Engineer: The target is a glutaredoxin domain-containing protein from Pentapetalae.

Target sequence: MQVVKESSSMRMVGESRMESIYERVRLLVSGNAVVVFTMSGCCMCHVVKQLLFGLGVGPTIVELDRDVAGKEIHALLFQLAGDGQQQPVPAVFVGGKFLGGIETVMACHINGTLVPLLKQAGALWL

Starting minibinder: DEEEIEEEFEEFFREFEEFFAEDEDEEDAEEIARQIAPALAFFRKVLPEARAARNRRRYYRALRFLMRTIKYFFKKFKRKIARRRRRRRQQ

Co-folded model of the target and the binder:
Amino acid sequence: MQVVKESSSMRMVGESRMESIYERVRLLVSGNAVVVFTMSGCCMCHVVKQLLFGLGVGPTIVELDRDVAGKEIHALLFQLAGDGQQQPVPAVFVGGKFLGGIETVMACHINGTLVPLLKQAGALWL
Amino acid sequence: DEEEIEEEFEEFFREFEEFFAEDEDEEDAEEIARQIAPALAFFRKVLPEARAARNRRRYYRALRFLMRTIKYFFKKFKRKIARRRRRRRQQ
């Protein structure tokens, strides 16, 4: 048991850290109607923030370069964005679901589906 | 109106390039590239989509919002850099 415990401890620490990060993100996005993960000084993050403010939405903002778990969250968001995504921020969650980055948010805005999504999440009132 | 935003973008892009080329500080150049250039590239990516779209009015309204927001961000960024340069000279 001692050998298994020592080996499991090394692997468990790495997996436990990522499980903790995933759980933190999950609780944050499920507990807030709109969450935006950003980097300070990111122009496209500013665009998303200004769009939401203009619609009357005050999102929960997480600045990854100022968060103790920022690098781990950044890696998680990079995986969510999928192939071909060079920047994982801005990353927008609505109603606990990943909506996307600047391309998706702007597309939803242009096609008129963004406001309904925000209302459905409780970010805008009827 | 639609031609106006495209001309405005090209004019701003030239202004951005001129500002970037004038900056002798490598740190400032890297910061500018990191912060602004991706937003301009995104505008360029969307512009042909706007030209081809059936609902061009919605696309160009979104492009005007985008351009206005990028210009504001760049203006604020330029003030930050100007203040940094003045502080360096006062040493």

Analyst: All structures and outcomes here are computed by a model, and none is confirmed by experiment.

Engineer: What do the binder replacements p.Phe42Asp, p.Lys45Arg and p.Phe73Ile do?

Analyst: The design scores far below the starting sequence, and the model cannot place it reliably. Originally, binder Phe42 rests against target Met44, Ile102, Glu103 and Met106, while binder Phe73 covers target Gly41, Cys42, Cys43 and His46. Losing both rings, and bringing a carboxylate near target Glu103, probably outweighs the conservative change at 45.

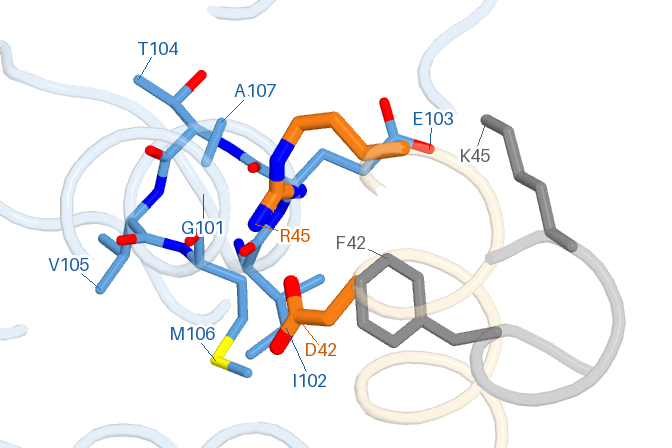
Replacements p.Phe42Asp and p.Lys45Arg are overlaid on the earlier pose near target Ile102, Glu103 and Met106, with old side chains gray, new ones orange and target residues blue. The close-ups each come from a single predicted structure, whose polar contacts are dashed; a bond that most other predictions lack is treated as absent in the text.

Engineer: What about p.Lys45Gly, p.Arg58Thr and p.Leu66Glu?

Analyst: Together they are predicted to be very harmful, leaving no dependable pose. Glycine cannot keep binder Lys45's salt bridge to target Glu103, and glutamate puts a charge where binder Leu66 meets nonpolar target Val47. Threonine may also be too short for binder Arg58's hydrogen bond to the target's Ile110 backbone.

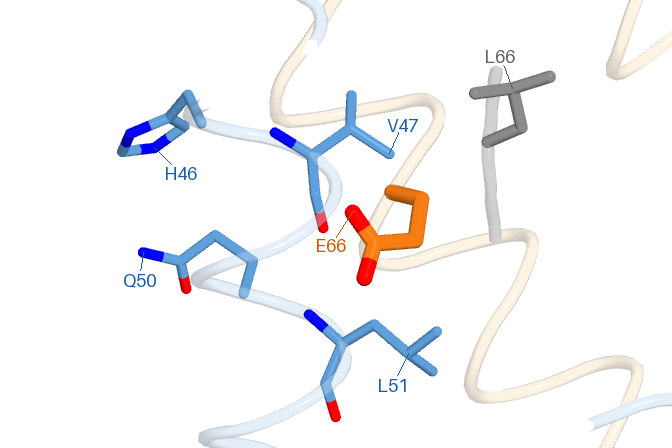
Replacement p.Leu66Glu appears beside target Val47, Gln50 and Leu51.

Engineer: And p.Pro38Ser, p.Phe42Tyr, p.Arg58Asn and p.Ala62Gln?

Analyst: By the model, this design is much less likely to bind, and its placement is uncertain. In the parent sequence, binder Pro38 only grazes target Met44 and Gln87, while binder Arg58 and Ala62 lie against target Ile110. Polar groups at 42 and 62 may suit their largely nonpolar surroundings poorly.

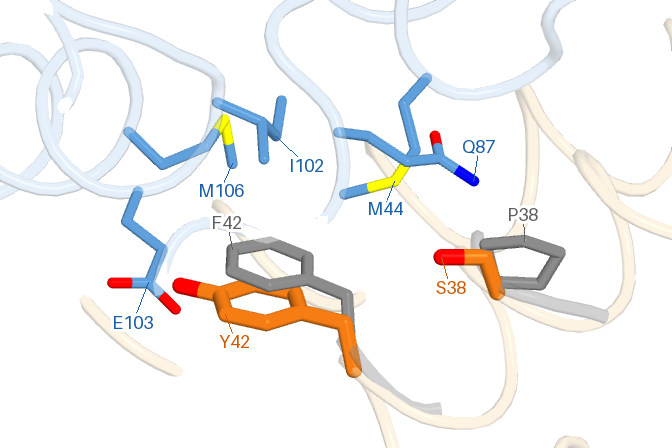
Replacements p.Phe42Tyr and p.Pro38Ser are overlaid on the earlier pose near target Met44, Gln87 and Met106.

Engineer: How do p.Gln35Glu, p.Thr69Ser and p.Tyr72Val fare?

Analyst: The design scores above the parent sequence and replaces it. Binder residue 35 still touches target Gly41. Binder Ser69 keeps target Val47, gives up target Gln50 and gains a backbone hydrogen bond to target His46, which binder residue 72 now hardly reaches. Smaller side chains may let helix 3 settle better, though no replacement is isolated.

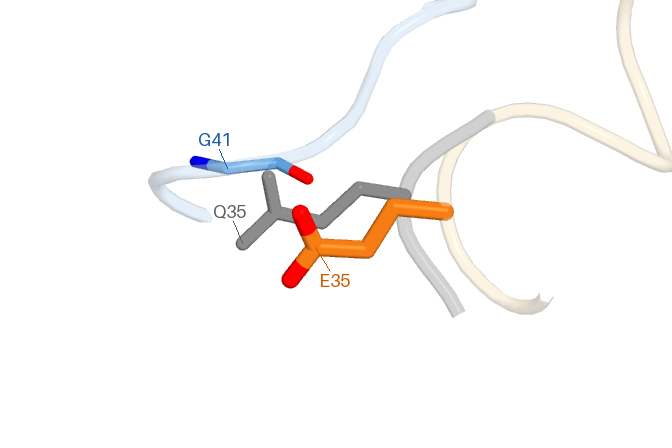
Replacement p.Gln35Glu is shown with target Gly41.

Engineer: From that parent sequence, what follows from p.Glu35Ile, p.Arg58Asn and p.Phe65Val?

Analyst: They are predicted to be very harmful. Binder Ile35 only brushes target Gly41 and Cys43. Yet binder Asn58 bonds to the backbone of target His109 as well as Ile110, and binder Val65 keeps target Gln50 and Leu51 while adding Val47. The contacts do not explain so large a drop.

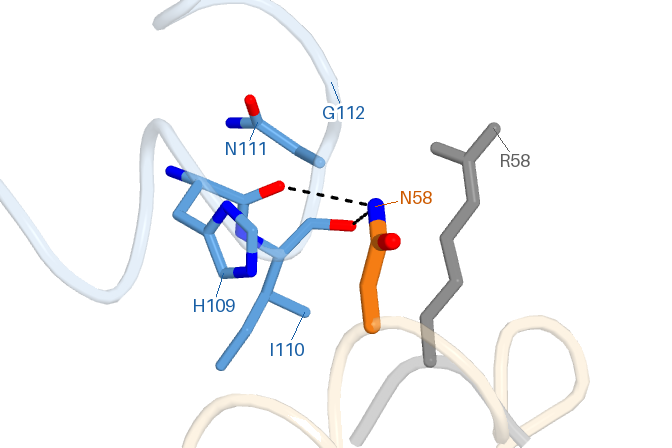
Replacement p.Arg58Asn sits beside target His109 and Ile110.

Engineer: What of p.Asp23Glu, p.Glu49Arg and p.Gln90His?

Analyst: They are predicted to be harmless, scoring about level with the parent sequence, which stays. Binder Arg49 gains a salt bridge to target Glu103, while binder positions 23 and 90 remain without lasting contacts. Perhaps the bridge adds little because binder Lys45 already pairs with that glutamate.

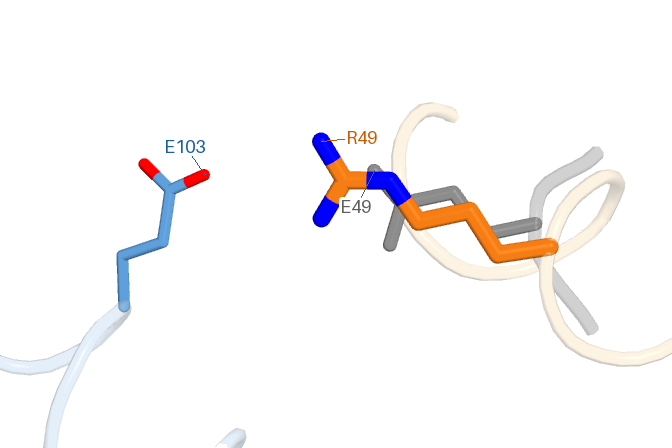
Replacement p.Glu49Arg is shown with target Glu103.

Engineer: And p.Glu35Asp, p.Tyr59Leu, p.Leu66Ala and p.Phe73Val?

Analyst: This design scores far below the parent sequence, and its pose shifts. Binder Val73 keeps only target His46, and binder Asp35 leaves target Gly41. Binder Leu59 adds target Met106 and His109, and binder Ala66 adds target Leu51, but these apparently cannot offset weaker coverage of the target's Gly41 to Cys43 stretch.

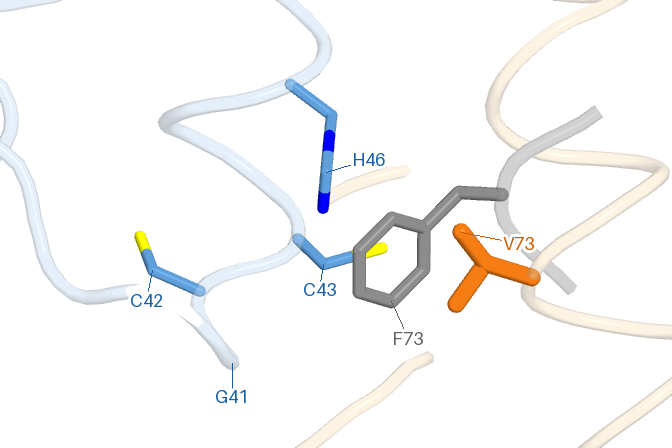
Replacement p.Phe73Val faces target Gly41, Cys42, Cys43 and His46.

Engineer: What happens with p.Glu35Leu, p.Ala39Ser, p.Ala62Thr and p.Phe73Ile?

Analyst: Binding becomes much less likely, by the model. Binder Ile73 loses target Gly41 and Cys42, binder Ser39 loosens from target Cys43 and Met44, and binder Ser69 loses its hydrogen bond. Binder Leu35 gains target Cys43, and binder Thr62 gains target Met106 and His109, so the helices may be seated differently.

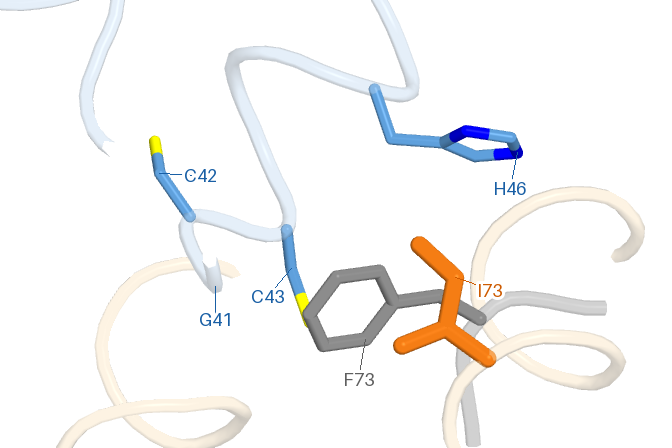
Replacement p.Phe73Ile appears with target Gly41, Cys42, Cys43 and His46.

Engineer: How about p.Ala39Lys, p.Lys45Leu and p.Ala62Phe?

Analyst: The set is predicted to be very harmful, and no trustworthy pose emerges. Binder Ala39 lies against target Cys43 and Met44, and binder Ala62 against target Ile110, so large side chains plausibly crowd both spots. Leucine also cannot form the salt bridge to target Glu103.

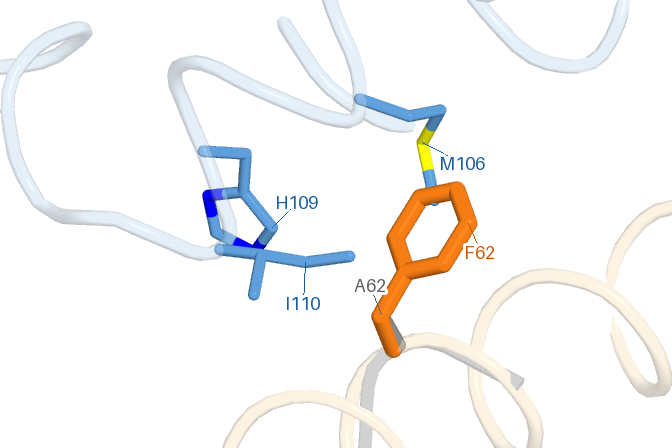
Replacement p.Ala62Phe is overlaid on the earlier pose near target Met106, His109 and Ile110.

Engineer: What do p.Ala62Gln, p.Phe73Tyr, p.Lys76Ala and p.Phe77Tyr give?

Analyst: A design scoring far below the parent sequence. Binder Gln62 trades target Ile110 for a hydrogen bond to His109. Binder Tyr73 bonds to the target's Gly41 backbone but loses Cys42, and binder positions 76 and 77 make no stable contact. Packing on target Cys43, Leu51 and Ile110 thins elsewhere, which the new bonds seemingly cannot repay.

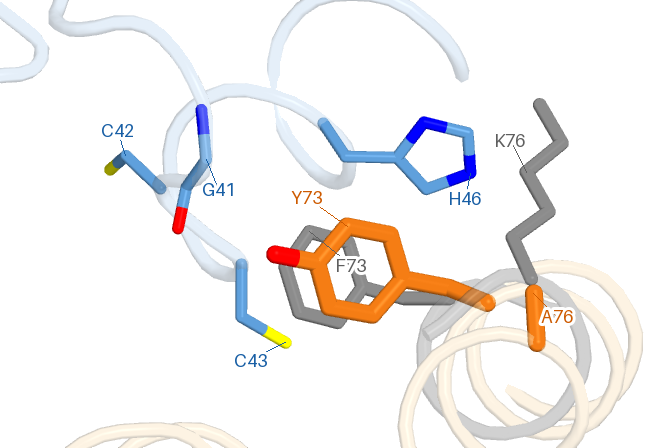
Replacements p.Phe73Tyr and p.Lys76Ala are drawn with target Gly41, Cys42, Cys43 and His46.

Engineer: And p.Lys45Arg, p.Tyr59Val and p.Phe65Val?

Analyst: The model makes this design much less likely to bind. Binder Arg45 preserves the salt bridge and binder Val59 still touches target Ile110, but binder Arg58 and Ala62 no longer rest against it. Binder Val65 loses target Leu51. The valines may be too small to stand in for these rings.

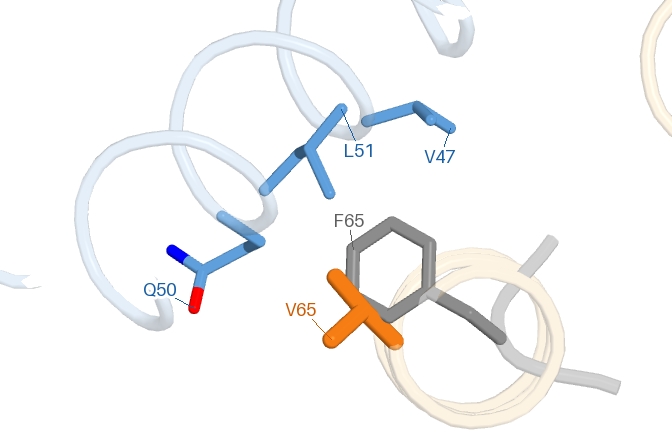
Replacement p.Phe65Val lies near target Val47, Gln50 and Leu51.

Engineer: Where do p.Ile36Trp, p.Ala62Ile and p.Ser69Thr land?

Analyst: They score far below the parent sequence. Binder Trp36 meets target Cys43 more fully, and binder Ile62 adds target His109. However, binder Thr69 regains target Gln50 without the bond to His46, binder Ala39 loses target Cys43, and binder Phe73 loses target Cys42. The added bulk may displace close contacts.

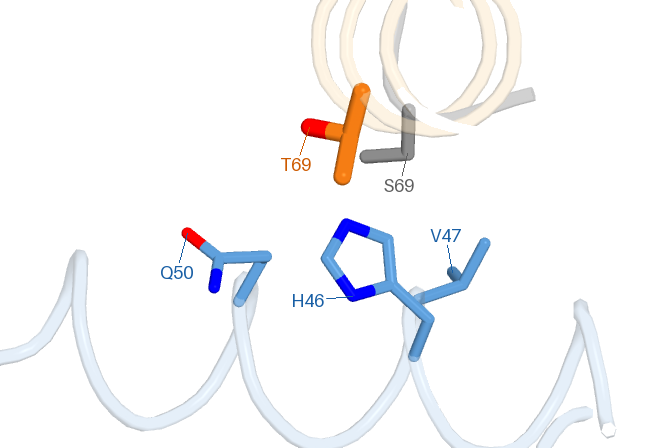
Replacement p.Ser69Thr is shown with target His46, Val47 and Gln50.

Engineer: How does the design with p.Ile36Val, p.Phe42Arg, p.Ile70Asp and p.Phe73Ser compare?

Analyst: It is far less likely to bind, by the model, which finds no reliable placement for it. In the parent sequence, binder Ile70 and Phe73 both cover target Cys43, and binder Ile36 grazes it. Charges at 42 and 70, with a small polar serine at 73, probably strip away much of the nonpolar interface.

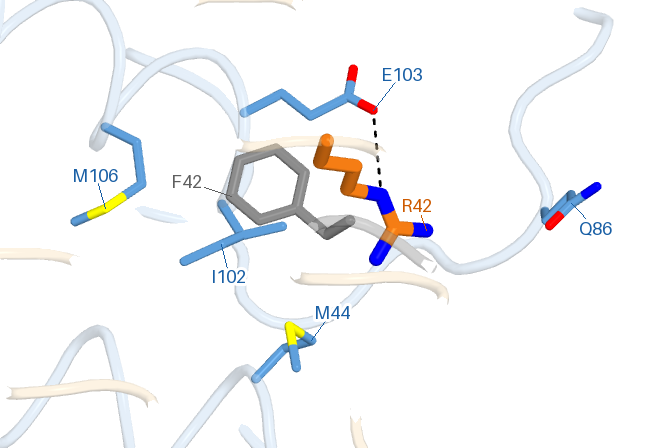
Replacement p.Phe42Arg is drawn near target Met44, Ile102, Glu103 and Met106.

Engineer: What about p.Asn55Ile, p.Tyr59Val, p.Leu66Phe and p.Ser69Gln?

Analyst: They are predicted to be very harmful. Binder Ile55 and Val59 both lean on target Ile110, binder Phe66 extends from target Val47 to Leu51, Ile102 and Met106, and binder Gln69 keeps the backbone bond to target His46 while adding a side-chain one. These richer contacts leave the result unexplained.

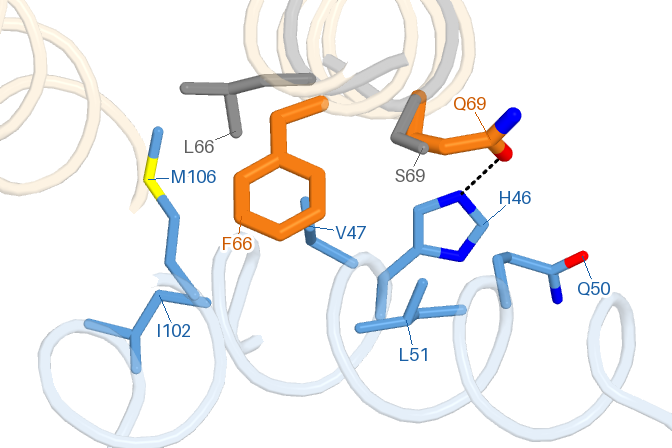
Replacements p.Ser69Gln and p.Leu66Phe appear with target His46, Val47, Gln50, Leu51, Ile102 and Met106.

Engineer: And p.Glu35Ala, p.Lys45Arg, p.Glu49Arg and p.Arg68Asp?

Analyst: They are predicted to be helpful, and this design becomes the parent sequence. Binder Ala35 exchanges contact with target Gly41 for a hydrogen bond between its backbone and that of target Cys43. Binder Arg45 keeps the bridge to target Glu103, which binder Arg49 only brushes, and binder Asp68 makes no lasting contact. Target Met44 now meets binder Pro38 instead of Phe42. The small alanine may let helix 2 approach more closely, though the four replacements cannot be separated.

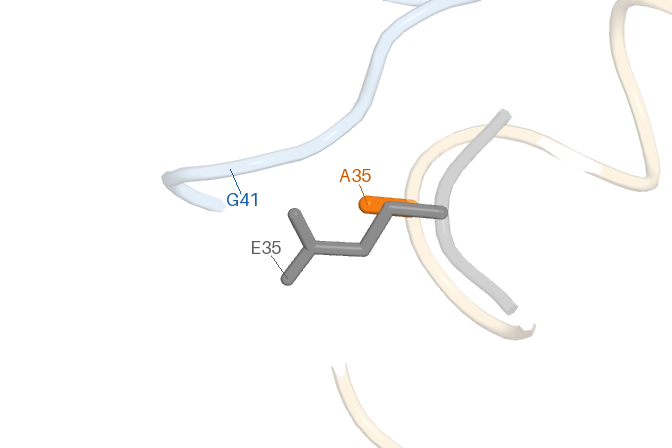
Replacement p.Glu35Ala is shown with target Gly41.

Engineer: What do p.Phe12Leu, p.Ala35Glu and p.Arg84Ala do?

Analyst: The design scores far below the parent sequence. Binder Glu35 returns to target Gly41 without the backbone bond to Cys43, and binder Pro38 loses target Met44. Binder positions 12 and 84 have no stable target contact before or after. That suggests alanine matters at 35, although the other replacements could affect the binder's own fold.

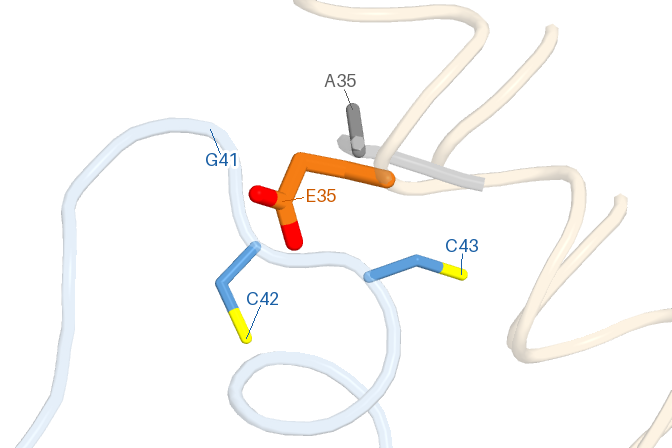
Replacement p.Ala35Glu sits beside target Gly41, Cys42 and Cys43.

Engineer: Which design is best overall?

Analyst: The one carrying p.Gln35Ala, p.Lys45Arg, p.Glu49Arg, p.Arg68Asp, p.Thr69Ser and p.Tyr72Val relative to the start. It scores far above the starting sequence, and its interface is predicted with confidence.

Final sequence: DEEEIEEEFEEFFREFEEFFAEDEDEEDAEEIARAIAPALAFFRRVLPRARAARNRRRYYRALRFLMDSIKVFFKKFKRKIARRRRRRRQQ

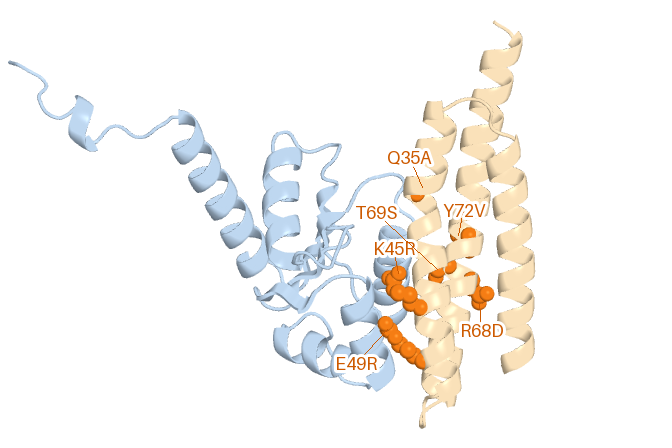
The whole final complex shows the target in pale blue and the binder in pale orange, with side chains that differ from the start as orange spheres.

Engineer: What does this target want from a binder?

Analyst: The predictions favor a largely nonpolar face on helices 2 and 3, with binder Phe42 against target Ile102, Glu103 and Met106, and binder Phe73 over target Gly41 to Cys43 and His46. Binder Tyr59, Phe65, Leu66 and Ile70 add cover for target Ile110, Leu51, Val47 and Cys43, respectively. Small residues are favored between these: alanine at binder positions 35, 39 and 62, and serine at 69. A positive side chain at binder position 45 pairs with target Glu103, and binder Arg58 bonds to the target's Ile110 backbone.

The predictions disfavor designs that replace the interface phenylalanines, put charges at binder positions 42, 66 or 70, or enlarge the small residues, even when new contacts appear. Because every design changes several positions, each single-position preference remains an inference.